# Fitting a minibinder to a SEA domain-containing protein

How does a small protein cover a patch of aromatic and aliphatic side chains while satisfying the hydroxyls and positive charges around it? That is the problem posed by this largely helical site on a SEA domain-containing protein from the Patescibacteria group.

Target sequence: MNMTKLLKQGDFFKSSDLSLAVTISLWFPLDLIDKTNPKRAEFIFKREQGLDELVESYWSGKLRIEPKQFTSQMRIIKSRLYEN

Starting binder, 93 residues: EEEEEEEDEDEEDEPFLKIFFQAFMEAYYKELAEAFKESDDADDDEELEAIIAKIFKKRGFDEDDARFFIKYMKKKGITAKDIRKYIKELEKR

Here is the predicted structure of the unmutated complex.
């Protein structure tokens, strides 16, 4: 998906990329983890101001993340994903 | 529950650990550099691990975070020399 199409696709951003989802969840609440297909969980976020810019920064390697917050959030989301 | 099979978990975890490694280095490279100046052998991997663990504890990271960081370094073959090179790169900014 290109950036322009993501902006037009509606109110939600979806990804099965766990590391991206943990990163987004540092700034935006994780709306839903869709486990309907247990082989491919999808992380769903409401598209809000700044989310698309954050995703761009993530892929370009320019995102600066606070490391303690990151490991804490990673632990929380992995726990929810694998325990349920 | 088998914790001995790392390969499946490690493939999924590697993007996390890479990002964590980069984030920690960006945030704490100056503290690492200062600790290396006090070290007798800045190329000693065991001494680097002790320095890292001390910084993690001082900065209030969870007890497992230093272990994850060091495990990633060992798995990727990142040495104390590699860390010093990375610090020099960050200092140029």

Nothing here is measured by experiment; every structure and binding effect is a computational prediction. Each mutant is made from, and compared with, the best design so far, the incumbent. Substitutions are always in the binder, and since they come in threes, any explanation is an inference.

## The first helix and the aromatic patch

Problem: Binder I19 packs against target Y58 and F70, and binder F61 against target P67 and K68, while binder E12 grazes target L18 and Y82. True or false: E12D/I19W/F61M is predicted to cost some binding.

Solution: True, and the predicted loss is large. No reliable complex emerges. Tryptophan may be too bulky beside the target's rings, although the other substitutions could also be responsible.

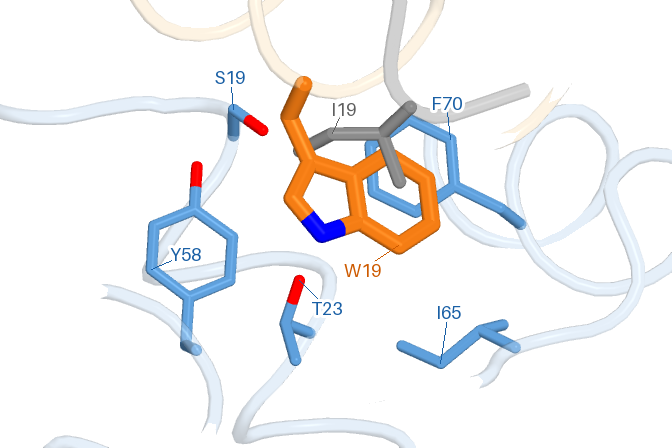
I19W near target Y58 and F70, with the old side chain gray, the new one orange and target residues blue. Here and below, any dashes link polar atoms that lie close in one sampled model; the text counts only contacts that most of the models share.

Problem: Binder F20 lies against target P67, F70 and T71, binder A27 meets target P67, and binder D62 forms a salt bridge with target R75. What does F20Y/A27P/D62N do to binding?

Solution: It greatly weakens predicted binding, leaving the placement uncertain. Proline lacks the backbone NH that a helix needs, and asparagine cannot form a salt bridge, so there are several suspects.

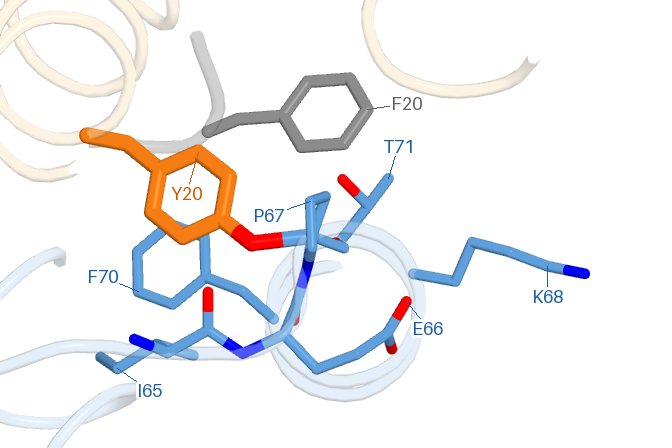
F20Y near target P67, F70 and T71.

Problem: Binder F20 and Y28 both cover target P67, and binder D62 pairs with target R75. What happens to binding if we go with F20A/Y28F/D62L?

Solution: Predicted binding gets much weaker, with no trustworthy docking. Alanine probably leaves the surface under the phenyl ring uncovered, and leucine offers the arginine no countercharge.

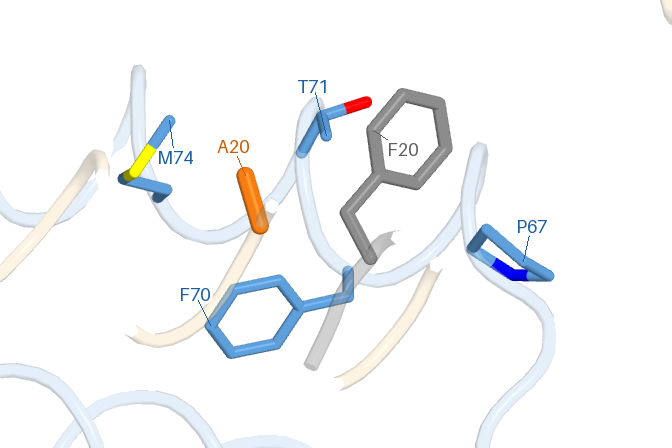
F20A near target P67, F70, T71 and M74.

## The polar edge at target T71 and R75

Problem: Binder D65 hydrogen-bonds to target T71 and forms a salt bridge with target R75. Binder P15 and F24 only brush target S19 and P67, respectively. What is the net effect of altering the incumbent to P15G/F24L/D65E?

Solution: A large net loss in predicted binding, and no settled arrangement. Glutamate keeps the charge, but its extra methylene may carry the carboxylate past its partners.

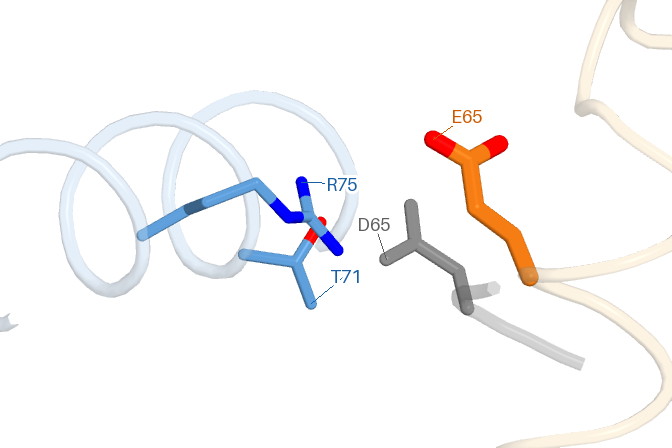
D65E, overlaid on the earlier design's pose, near target T71 and R75.

Problem: Besides D65, take binder R59, which has a backbone hydrogen bond with target K68, and the lightly engaged binder E12. With E12L/R59M/D65H, does the binder become less sticky?

Solution: Yes, far less sticky by prediction, and its position is unresolved. Histidine is mostly neutral and would be a poor replacement for an acid facing arginine.

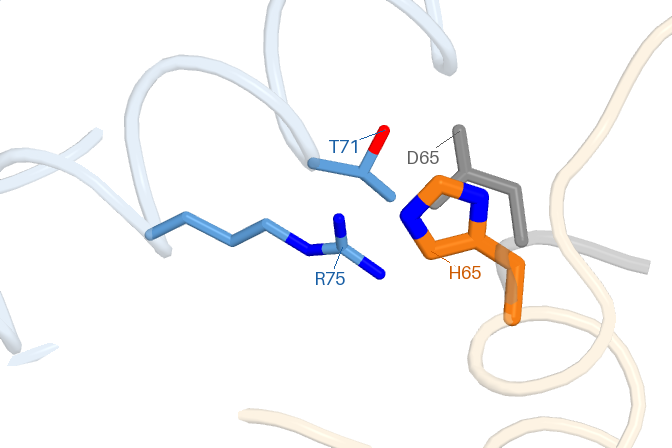
D65H near target T71 and R75.

## The first helix and its neighbors

Problem: Binder I19, F20 and Y28 together cover target Y58, P67, F70 and T71. What is the effect of I19V/F20L/Y28I on binding?

Solution: Negative, and strongly so in the prediction, which finds no dependable fit. All three replacements are hydrophobic but smaller, suggesting that greasiness without the matching shape is insufficient.

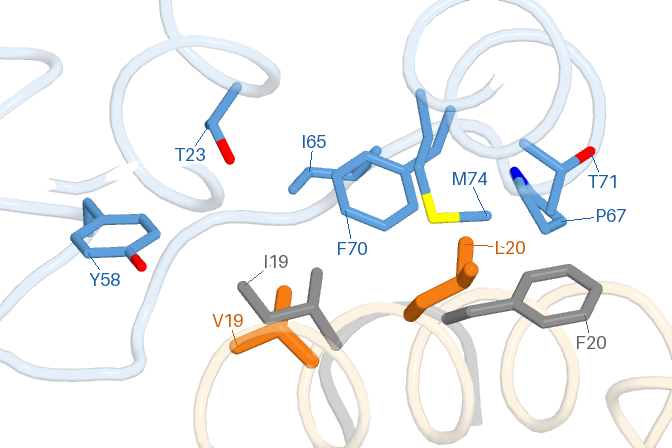
F20L and I19V, overlaid on the earlier design's pose, near target Y58, P67, F70 and T71.

Problem: Binder F16 packs against target F70 and M74, binder E12 grazes target L18 and Y82, and binder E38 has no lasting contact. True or false: E12D/F16L/E38K is predicted to cost some binding.

Solution: False; the predicted gain is large, and this mutant becomes the incumbent. Binder L16 keeps target F70 and M74 and adds target L18, S19 and V22. Binder D12 and K38 make no stable contact, and binder D62 loses its salt bridge. Branched leucine may nestle between the target's helices better than a flat ring, though its contribution is not isolated.

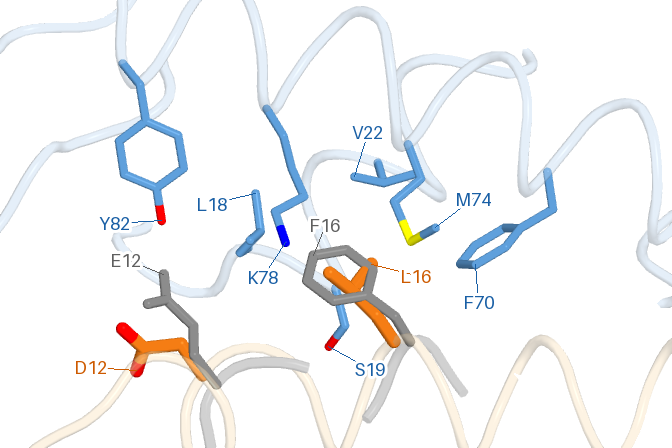
F16L and E12D near target L18, S19, V22, F70, M74 and Y82.

Problem: Binder L16 now occupies that pocket, binder D65 holds target T71 and R75, and binder F68 skims target M74. What does L16F/D65E/F68K do to binding?

Solution: It sharply weakens predicted binding, and no convincing complex remains. The starting design docks with F16, so that reversal seems an incomplete explanation. The longer acid, or a charge replacing a ring beside methionine, may add to the damage.

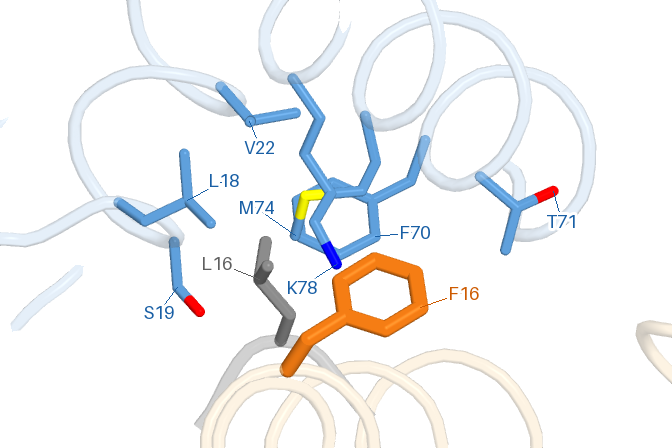
L16F near target L18, S19, V22, F70 and M74.

Problem: Binder Y28 and F61 both meet target P67, with F61 also reaching target K68, while binder D62 rests against target R75. What happens if we go with Y28V/F61M/D62Y?

Solution: Predicted binding gets much weaker, and the docking is doubtful. Aromatic faces stack well on proline, so removing both rings plausibly loosens this end of the interface.

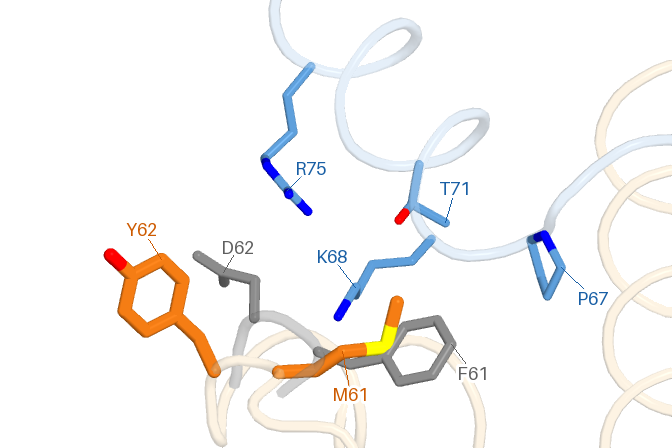
F61M and D62Y, overlaid on the earlier design's pose, near target P67, K68 and R75.

Problem: Binder P15 brushes target S19, binder I19 packs against target Y58 and F70, and binder A27 touches target P67. What is the net effect of altering the incumbent to P15G/I19T/A27S?

Solution: A net gain in predicted binding, giving a new incumbent. Binder G15 makes a backbone hydrogen bond to target S19. Binder T19 hydrogen-bonds to target S19 and Y58 while still packing on target F70. Binder S27 stays against target P67, though binder L16 loses target V22. Threonine, with a hydroxyl and a methyl, seems suited to this partly polar spot, and glycine may allow a closer approach.

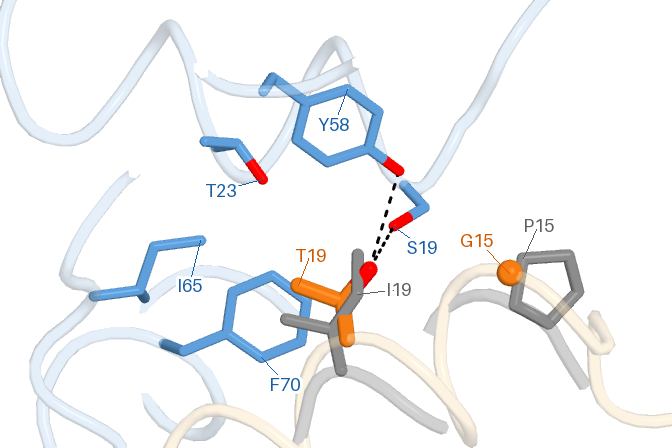
I19T and P15G near target S19, Y58 and F70.

## The loop facing target P67 and K68

Problem: Binder F61 covers target P67 and K68, binder E26 grazes target L63 and R64, and binder E14 has no regular partner. With E14I/E26N/F61L, does the binder become less sticky?

Solution: Yes, it is predicted to be less sticky. Binder L61 keeps both neighbors, while binder I14 and N26 hold no contact. Binder D65 gains a salt bridge to target K68, and binder D62 stops packing on target R75. These contacts do not clearly explain the decline.

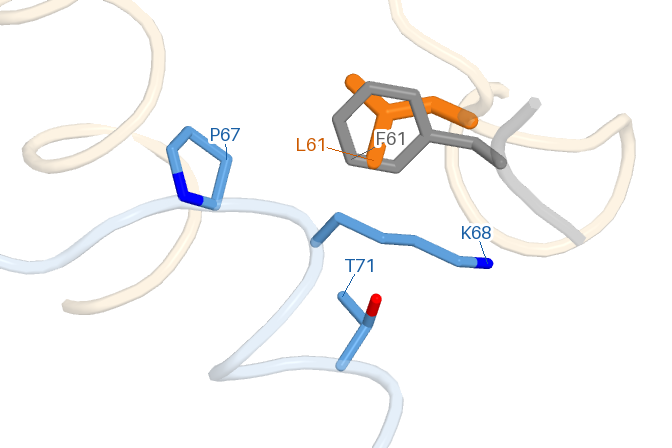
F61L near target P67, K68 and T71.

Problem: From the same incumbent, take binder E26 and F61 again, along with D62, which here both packs and pairs with target R75. What is the effect of E26N/F61L/D62E?

Solution: Negative, the prediction says. Binder L61 touches only target K68, binder E62 keeps the salt bridge without the packing, and binder N26 skims target R64. Both of these mutants share E26N and F61L, so a smaller hydrophobe or a lost acid near target R64 could be the cost.

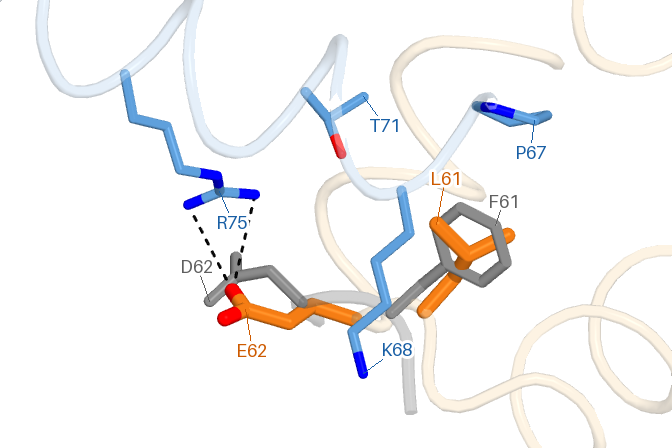
F61L and D62E near target P67, K68 and R75.

## Along the first helix

Problem: Binder A23 sits against target I65 and P67, while binder E46 and E91 have no lasting target contact. True or false: A23S/E46K/E91L is predicted to cost some binding.

Solution: False; predicted binding is roughly retained, and the incumbent stays. Binder S23 keeps the same neighbors, probably because serine is nearly as small as alanine. Binder K46 and L91 remain unengaged. Binder D13 gains packing on target L18, and binder L16 on target V22, without evident benefit.

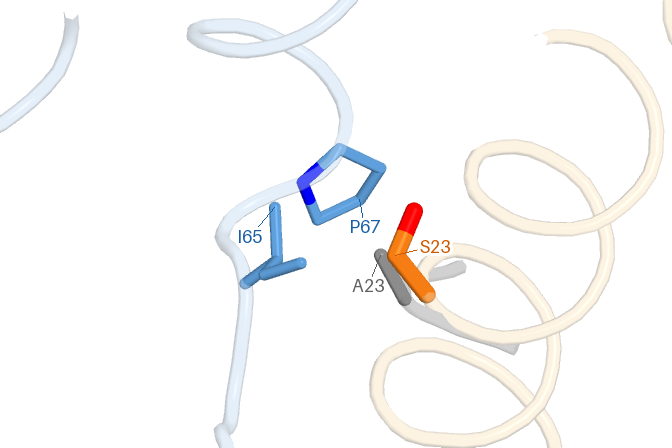
A23S near target I65 and P67.

Problem: Binder L16 contacts target L18, S19, F70 and M74, binder A23 meets target I65 and P67, and binder D62 pairs with target R75. What does L16Y/A23P/D62A do to binding?

Solution: It severely weakens predicted binding, with no credible placement. Tyrosine may crowd the pocket, proline may distort the helix, and alanine gives up the charge pair.

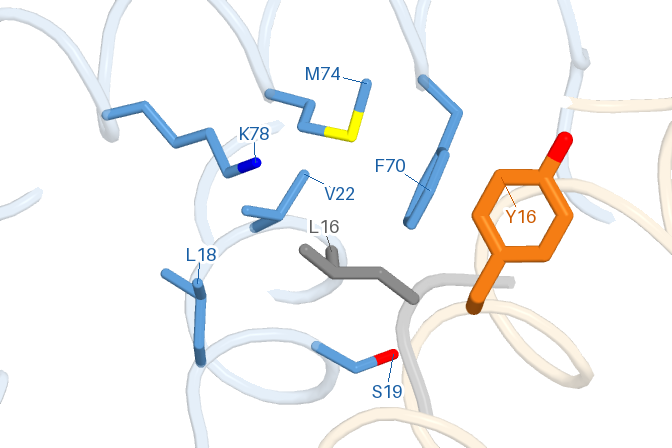
L16Y, overlaid on the earlier design's pose, near target L18, S19, F70 and M74.

Problem: Binder T19 hydrogen-bonds to target S19 and Y58, binder F20 covers target P67, F70 and T71, and binder D13 grazes target L18. What happens if we go with D13E/T19S/F20Y?

Solution: Predicted binding gets far weaker, and the complex is poorly defined. Serine lacks a methyl that may pack on target F70, while tyrosine's hydroxyl may be buried without a partner.

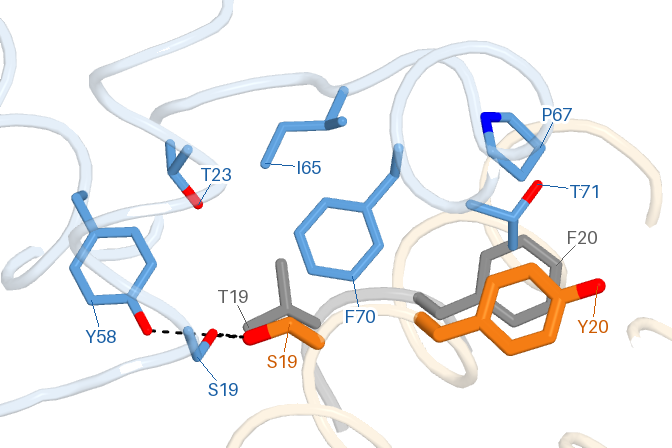
T19S and F20Y near target S19, Y58, P67, F70 and T71.

Problem: Take binder D13 and F20 again, plus binder F68, which now packs against target M74. What is the net effect of altering the incumbent to D13S/F20E/F68Q?

Solution: A large net loss in predicted binding, without a reliable orientation. Burying glutamate against a nonpolar patch is probably costly, and glutamine removes another ring.

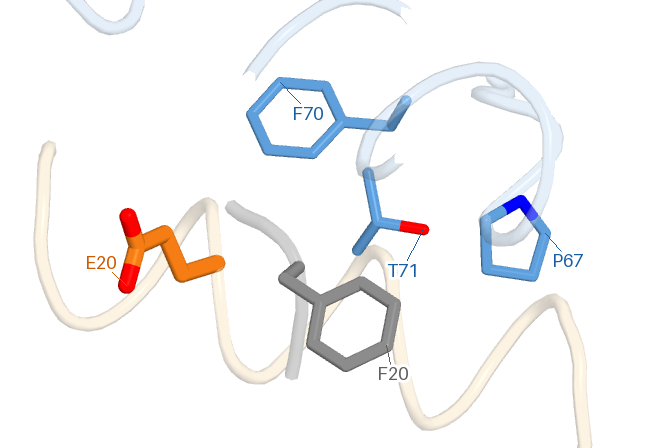
F20E, overlaid on the earlier design's pose, near target P67, F70 and T71.

## The charged rim

Problem: Binder D10 forms a salt bridge with target K78, binder D65 holds target T71 and R75, and binder D13 brushes target L18. With D10R/D13T/D65K, does the binder become less sticky?

Solution: Yes, much less in the prediction, which settles on no clear docking. Positive side chains replace the acids that faced lysine and arginine, so repulsion is a likely cause.

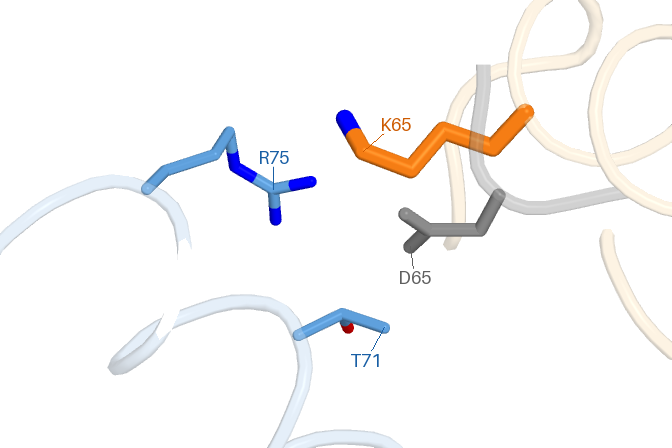
D65K, overlaid on the earlier design's pose, near target T71 and R75.

## The whole interface

The best design carries E12D/F16L/E38K and P15G/I19T/A27S. It is predicted to bind far better than the start, with a confidently modelled interface.

Final binder: EEEEEEEDEDEDDEGLLKTFFQAFMESYYKELAEAFKKSDDADDDEELEAIIAKIFKKRGFDEDDARFFIKYMKKKGITAKDIRKYIKELEKR

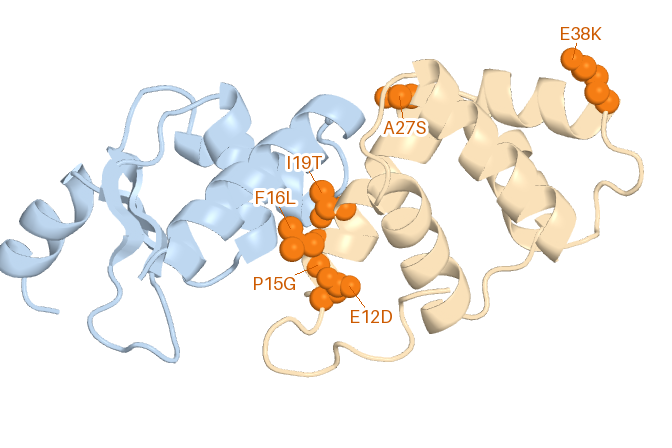
The final complex, with the target pale blue, the binder pale orange and side chains that differ from the start as orange spheres.

What does this target want? The predictions favor a hydrophobic center, with binder L16 between target L18, F70 and M74, and binder F20 over target P67, F70 and T71. Binder rings at 28 and 61 flank target P67, and binder F68 covers target M74. Small residues suit binder positions 23 and 27, while G15 and T19 supply hydrogen bonds to the target's S19 and Y58 region. At the rim, binder aspartates at 62 and 65 face target R75, and another at 10 faces target K78.

The predictions disfavor proline within the first helix at 23 or 27, large rings at 16 or 19, and positive charges facing the basic rim. Every mutant that replaces binder F20 or D65 fares far worse, even with similar chemistry. Since no substitution is tested alone, these preferences belong to combinations and remain inferences for any single position.